The site on this Bacteroidota histidine phosphatase family protein posed a problem of mixed chemistry. Hydrophobic side chains lay among charged and polar ones on a helical face, bordered by loops and a strand, so a nanobody had to cover the greasy patches without leaving the polar groups unpaired. Every structure and binding outcome below was computed, and none came from measurement.

Target sequence: MRSKKIYILRHGETEFNKRGIVQGKGIDSSLNERGREQRQAFFEAYKNIPFDIVYTSVLKRTVETIQPFLELGIPAEQYEALNEIGWGVHEGRSNAEQGDFFEKALAQWRQGNTDLSLEGGESPNEVQARLKSFTQKLIAGKEETILICSHGRAMRIFLCHLLHYPLSCMDAFPHANTGLYLLHYHNTFSAALYNDISHLTND

Starting nanobody: EVQLVESGGGLVQPGGSLTLSCAASGFTVSSYLMAWYRQAPGKKRELVAFITIGGGTSYMDSVKGRFTISRDNAKNSVYLQMNSLRAEDTAVYYCAAFGVGGGGTSWGQGTLVTVSS

Co-folded model of the target and the binder:
Amino acid sequence: MRSKKIYILRHGETEFNKRGIVQGKGIDSSLNERGREQRQAFFEAYKNIPFDIVYTSVLKRTVETIQPFLELGIPAEQYEALNEIGWGVHEGRSNAEQGDFFEKALAQWRQGNTDLSLEGGESPNEVQARLKSFTQKLIAGKEETILICSHGRAMRIFLCHLLHYPLSCMDAFPHANTGLYLLHYHNTFSAALYNDISHLTND
Amino acid sequence: EVQLVESGGGLVQPGGSLTLSCAASGFTVSSYLMAWYRQAPGKKRELVAFITIGGGTSYMDSVKGRFTISRDNAKNSVYLQMNSLRAEDTAVYYCAAFGVGGGGTSWGQGTLVTVSS
């Protein structure tokens, strides 16, 4: 029997976020100045939590977001399973340039058509499939206090997976940049914090 | 059995260039987050640059545009190309690998870079 505390954090703001440009797993962007301020605010709030390990995607914006924890010497591992959803041919284009294709895909997913992907991209079912093996590692490991830094759409799918919601419900899990979910695991997952951004607004 | 061996440090004039090398054994460099750190006398060790499993790179502000981290998978090595060197770049430079063998950070023994006229 292992109890775990799992902190799941969305990466800090990138210039693509600020400009409304779709990133996906194919865009390897860096944090902008606001994103670096957000990471510092998160670090100041959580630096004394005894994290056993940090997991990130293989995209540098997630590593940059938790970079201060690397400087503390906390172990870190990267997993492709934690990458953002692939948006295919739409990556690098603004939301305005994409017209209604993006919103039509989101509407289909909300109606349960989660095998649908954009051209060259991934479906929510495909993202969930790669997260299943990571979840098995997460549960089976000896680590008890874990920080995970991932991406907005990937985290919505992950939360559905961990909490046993249909993927059609993924939009019930909003994210700000550096928004935090805290889950407790004891044979099953339960949520303790829900898109918490208190580190960004505390005096 | 995990080892990181840095080389390529030395004395260089301001404005000069050096290439640091980090030869890894006991693991595959492309499978882990790899980084260069430096430590100047009396200062804390600081992160200089990293390269992700996917090849993405990131740099501290003071070296951005002057330093380049790269990886050669065939030689199982990571490099730091340092151009336009300044006196404040004087430090011992360390190669680091994160999470090898499920453990903490693995460090090399360091290579000294001195930027002086």

Residues were numbered sequentially along each chain, not by an antibody scheme. In the starting model, the binder's CDR2 laid F50 against target K60, V63 and E64. It also made hydrogen bonds from T52 to the backbone of target V58, from S58 to target E64, and from the backbones of I53 and T57 to target Q78 and K60, respectively. Binder L33 touched target V63 and Q78, framework L47 covered target Q67 and E71, and CDR3 F98 rested on target L70. This design was the first reference, the running best from which each variant was made and against which it was judged.

T52→L + I53→L in CDR2 ranked far worse. T52 had hydrogen-bonded to the backbone of target V58 and I53 had lain against target Q78, but the variant could not be placed reliably. Leucine is larger than threonine and lacks its hydroxyl, a plausible cause, although the mutations were not separated.

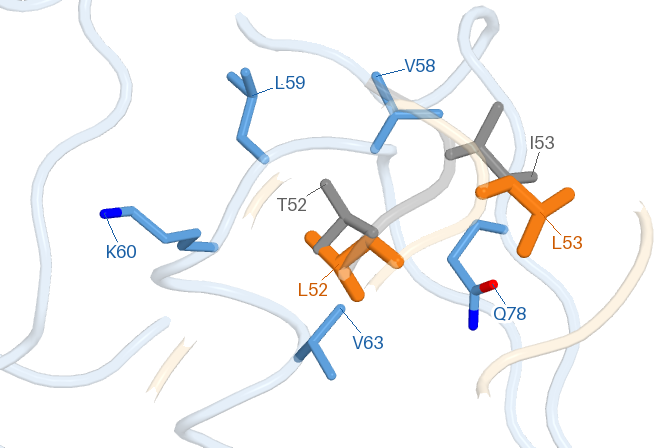
T52→L + I53→L near target V58, K60 and Q78, with old side chains in gray, new ones in orange and target residues in blue. Here and below, any dashes link polar atoms that lie close in one sampled model; the text follows the consensus of the predictions, so the two can differ.

G56→S + S58→D was predicted to impair binding severely. In CDR2, G56 had grazed target D28 and K60, and S58 had hydrogen-bonded to target E64. No dependable pose emerged, but an aspartate facing that glutamate would be expected to repel it.

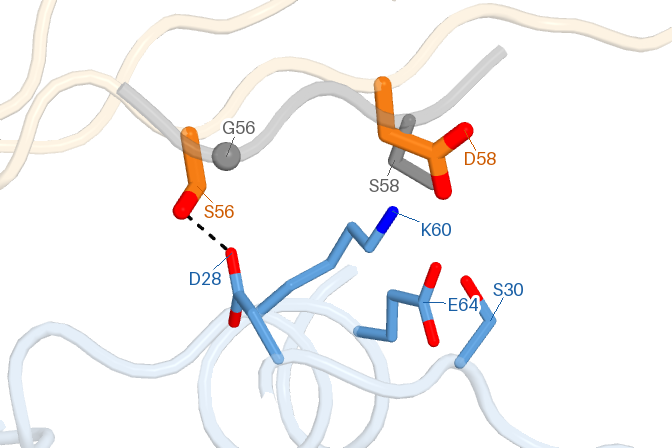
G56→S + S58→D with target D28, S30, K60 and E64.

Y32→A + F98→Y was predicted to bind much more tightly and became the reference. CDR1 position 32 made no consistent contact before or after. In CDR3, Y98 kept the phenylalanine's contact with target L70 and also reached A76 on the target strand. Spanning helix and strand may have helped, though removing the ring at binder position 32 could have contributed indirectly.

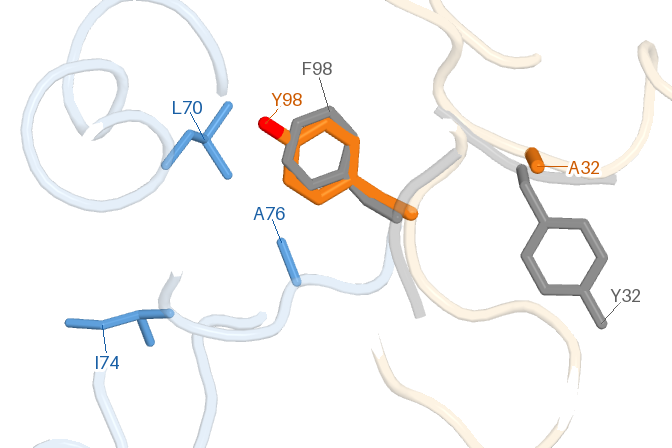
Y32→A + F98→Y with target L70, I74 and A76.

T57→W left the ranking essentially unchanged and was not kept. This CDR2 residue bonded to target K60 through its backbone in both models. The indole added no contact, suggesting that the main chain did the work here.

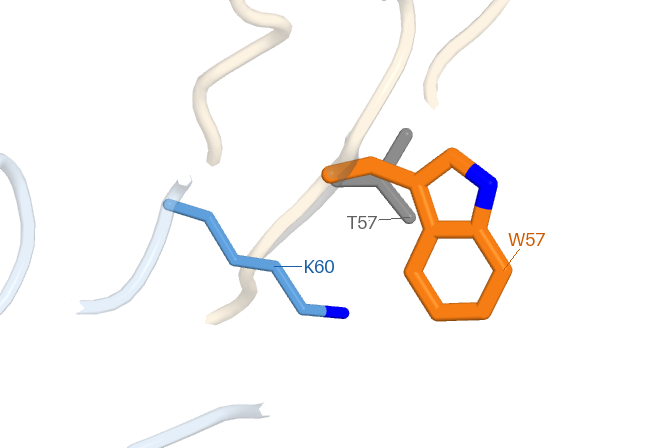
T57→W beside target K60.

G54→S was predicted to stabilize the complex and was carried forward. The CDR2 glycine had made no lasting contact, whereas serine nestled against target V58 and hydrogen-bonded to its backbone. As the only mutation, it accounted for the gain, probably because a short hydroxyl side chain could pair with the target loop without crowding it.

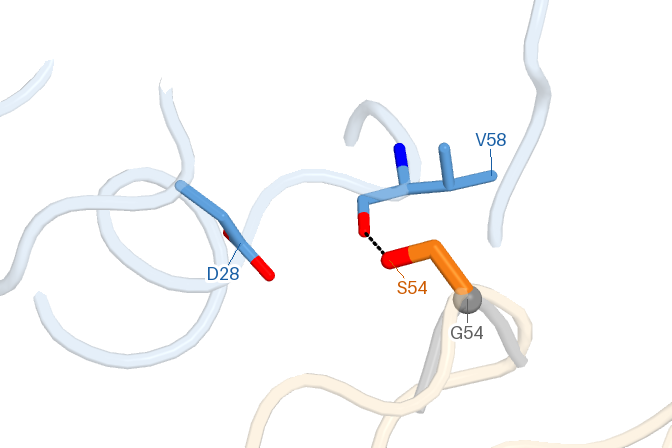
G54→S near target D28 and V58.

With T105→S, predicted binding stayed about the same, and the reference stood. This CDR3 position went from no regular contact to brushing target G73. Elsewhere, binder I53 met target V58 and binder Y98 bonded to the backbone of target L70, without evident benefit.

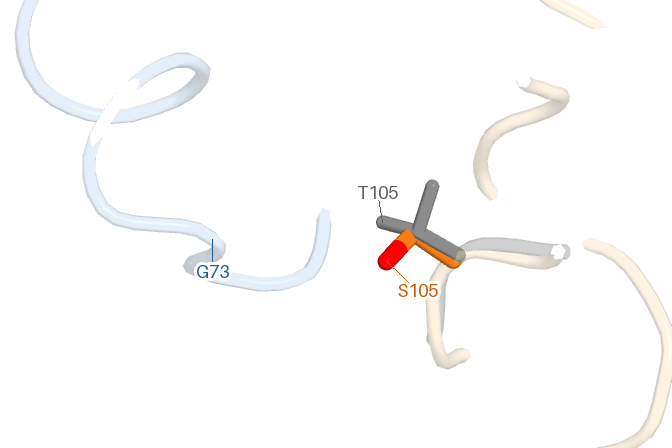
T105→S beside target G73.

V100→T + G101→R ranked better, and both mutations entered the reference. Neither CDR3 position held a steady contact with the target before or after, so contacts did not explain the gain. A less flexible loop or the added positive charge remained possibilities.

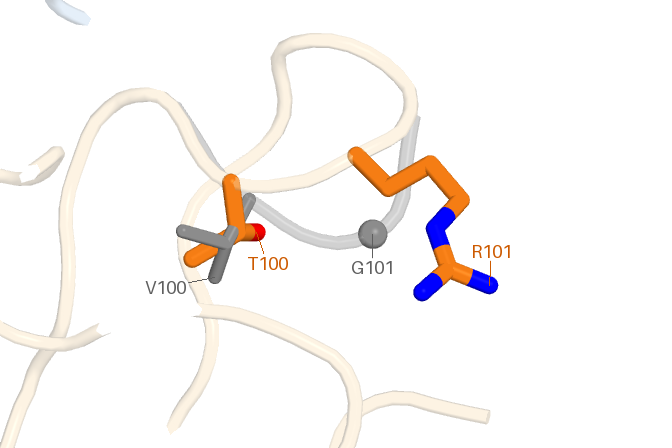
V100→T + G101→R, with no target residue close enough to be drawn.

F50→W was predicted to bind more weakly and was dropped. Tryptophan still covered target K60, V63 and E64 and added a hydrogen bond to Q67. However, binder T52 and T57 lost their contacts with target K60, and binder S58 lost its hydrogen bond to target E64. The larger ring apparently gained its bond by displacing its CDR2 neighbours.

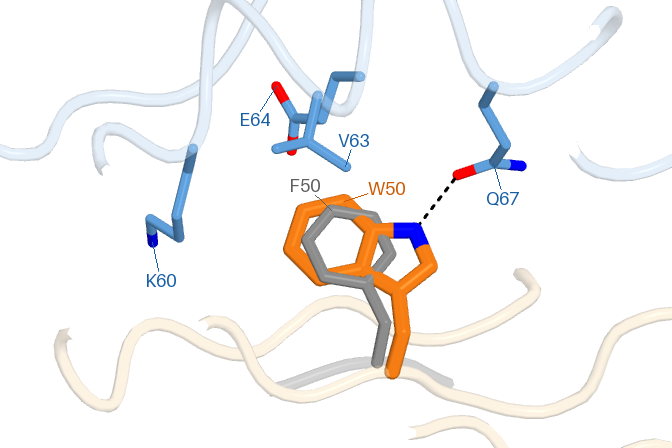
F50→W against target K60, V63, E64 and Q67.

T57→V + Y98→M was predicted to destabilize the complex greatly. Binder V57 preserved the backbone bond to target K60, while M98 held target L70 but no longer reached A76. Since position 57 had tolerated tryptophan, exchanging the flat, rigid tyrosine for a flexible chain seemed the likelier cause.

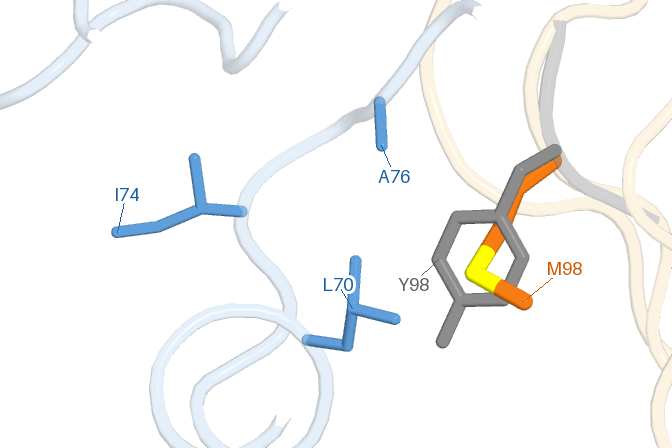
Y98→M with target L70, I74 and A76.

A32→Y + S58→H ranked far below the reference. Binder position 32 only skimmed target Q78 as either residue. Histidine kept the serine's hydrogen bond and packing with target E64 and added both with Q67, but binder F50 lost target K60. The imidazole may have been too bulky for CDR2 to sit closely, though the restored tyrosine could also have carried a cost.

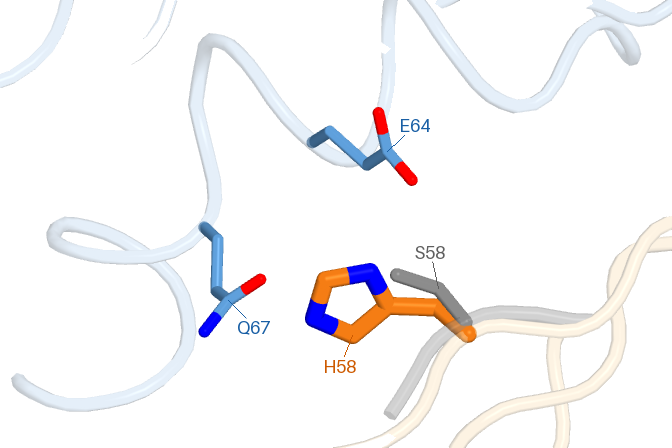
S58→H beside target E64 and Q67.

For T57→Q + Y98→M, much weaker binding was predicted. The backbone bond from binder position 57 to target K60 again survived, and methionine again touched target L70 without A76. The same result alongside a different residue at 57 strengthened the case for tyrosine at 98, without isolating it.

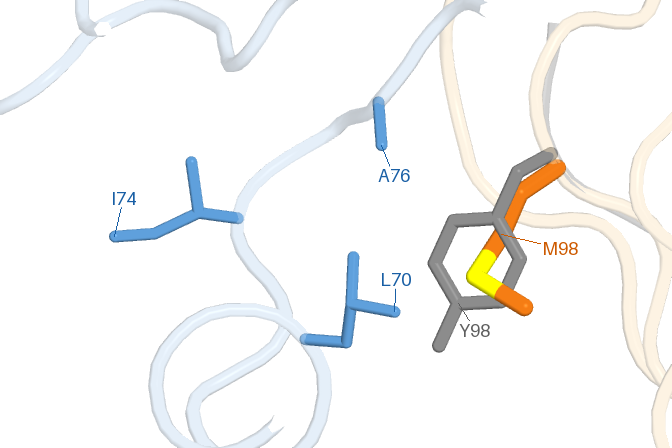
Y98→M near target L70, I74 and A76.

S58→K + T105→F was predicted to impair binding sharply. Binder S58 had bonded to target E64 and T105 had lightly touched target P75, but the variant settled into no convincing arrangement. Lysine might have been expected to pair with the glutamate. Its length, or the new ring in CDR3, may have outweighed that attraction.

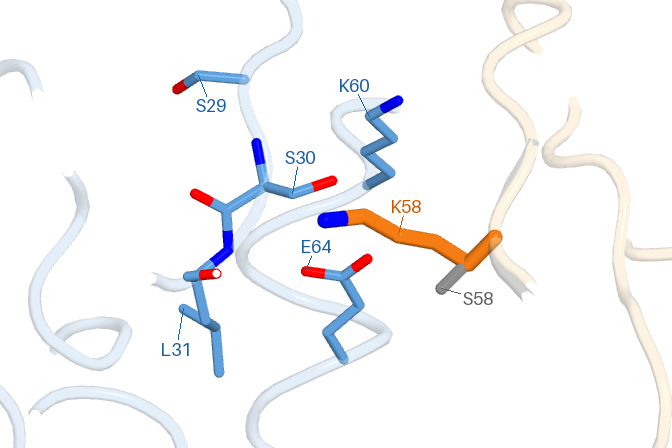
S58→K laid onto the reference pose, near target S30, K60 and E64.

I53→R + G56→S ranked worse. In CDR2, arginine kept the backbone bond to target Q78, added a bond to that residue's backbone and formed a salt bridge with target E80, but gave up isoleucine's packing on target V58. Serine bonded to target D28 and leaned on K60, both of which glycine had hardly reached, and binder L33 gained target L70. The new polar pairs perhaps failed to repay the cost of shedding water and losing a hydrophobic contact.

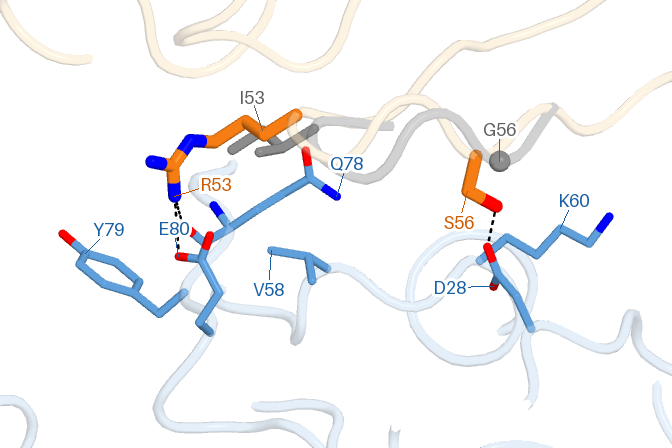
I53→R + G56→S with target D28, V58, K60, Q78 and E80.

L33→W + T57→D was predicted to destabilize the complex severely. In CDR1, tryptophan extended leucine's contacts with target V63 and Q78 to L70 and A76, while binder Y98 lost target A76 and binder L47 lost target E71. The indole seemed to compete for the tyrosine's space. Binder D57 kept the backbone bond to target K60, though its charge may also have mattered at a site rich in acids.

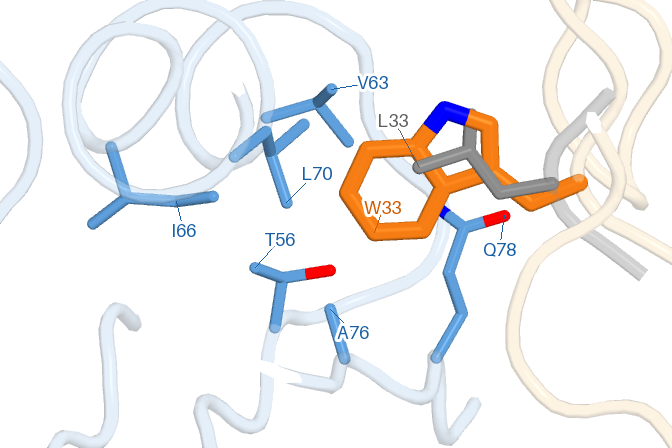
L33→W among target V63, L70, A76 and Q78.

S58→H + T105→F ranked far worse. Histidine again bonded to target Q67 as well as E64, and phenylalanine lay on target G73, where threonine had just reached P75. Binder L33 traded target Q78 for L70, and binder F50 once more lost target K60. That recurring loss hinted that histidine disturbed the neighbouring packing, although F105 could have shared the blame.

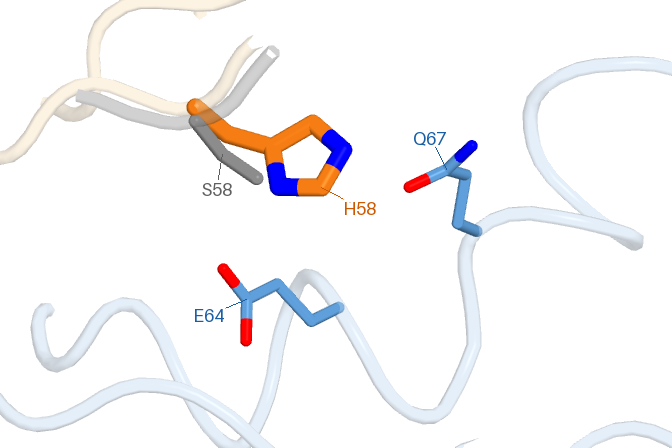
S58→H with target E64 and Q67.

T52→L + G56→D was predicted to bind far more weakly. With no trustworthy pose, only the old contacts offered clues. Leucine again removed the hydroxyl that had bonded to the backbone of target V58, and aspartate put a negative charge where glycine had approached target D28. Either could have unseated CDR2.

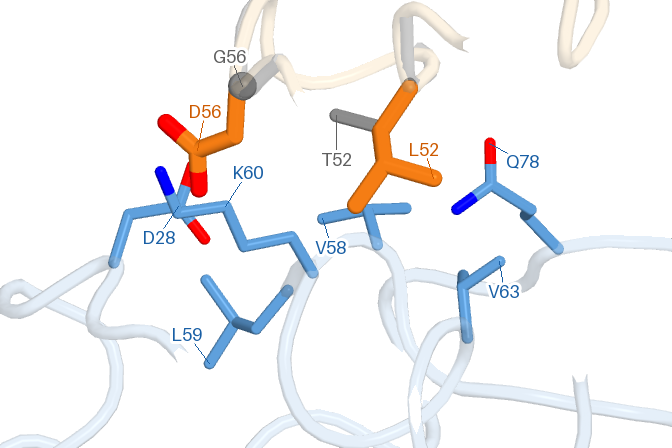
T52→L + G56→D laid onto the reference pose, near target D28, V58, K60 and Q78.

S54→G + T100→V, which restored two starting residues, was predicted to impair binding and was set aside. Glycine lost the serine's hydrogen bond and kept only a faint touch on target V58, while binder position 100 had no persistent contact either way. This agreed with the earlier gain from S54 alone and left the role of T100 unresolved.

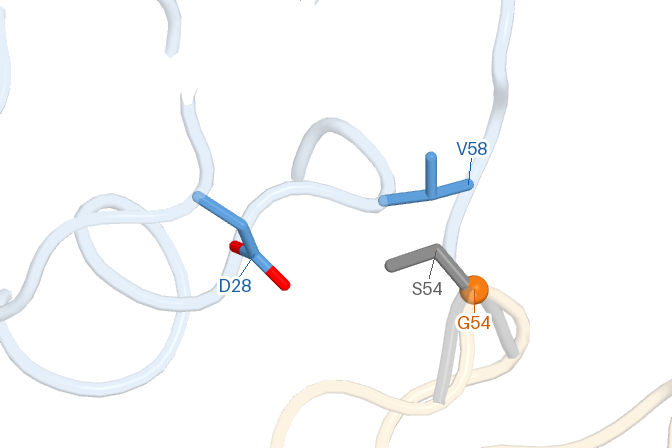
S54→G near target D28 and V58.

The best design overall carried Y32→A + G54→S + F98→Y + V100→T + G101→R and ranked far better than the start. Its confidently predicted interface also included framework Y37 against target E71 and a main-chain hydrogen bond between binder G99 and target A76. Framework K64 lay near target R36, a possible repulsion that no variant tested.

Final nanobody: EVQLVESGGGLVQPGGSLTLSCAASGFTVSSALMAWYRQAPGKKRELVAFITISGGTSYMDSVKGRFTISRDNAKNSVYLQMNSLRAEDTAVYYCAAYGTRGGGTSWGQGTLVTVSS

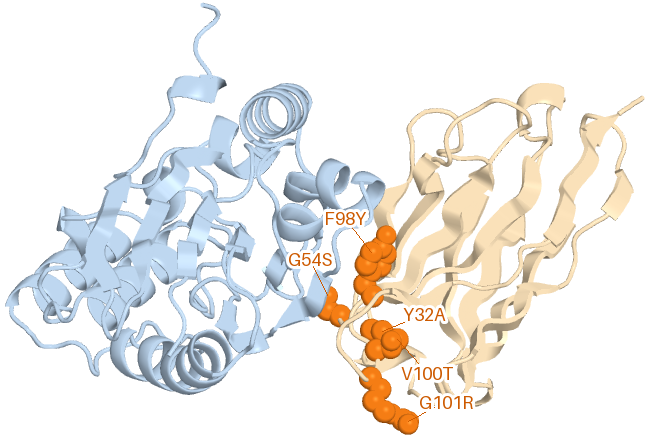
The final complex, with the target in pale blue, the binder in pale orange and side chains that differ from the start as orange spheres.

The predictions favored a binder that covered the target helix with hydrophobic side chains of matched size: leucine at 33 and 47, phenylalanine at 50, and tyrosine at 98 reaching from target L70 to A76. In CDR2 they favored small hydroxyl residues, with T52 and S54 facing the backbone of target V58 and S58 facing target E64, together with a hydrophobic I53 and glycine at 56. Binder position 57 contributed through its backbone, while A32, T100 and R101 accompanied gains that their contacts did not explain.

The models disfavored variants with tryptophan at binder position 33 or 50, leucine at 52, arginine at 53, serine or aspartate at 56, a charged or bulky residue at 58, or methionine at 98, although only the mutation at 50 was tested alone. Extra contacts generally failed to improve predicted binding when they displaced existing ones.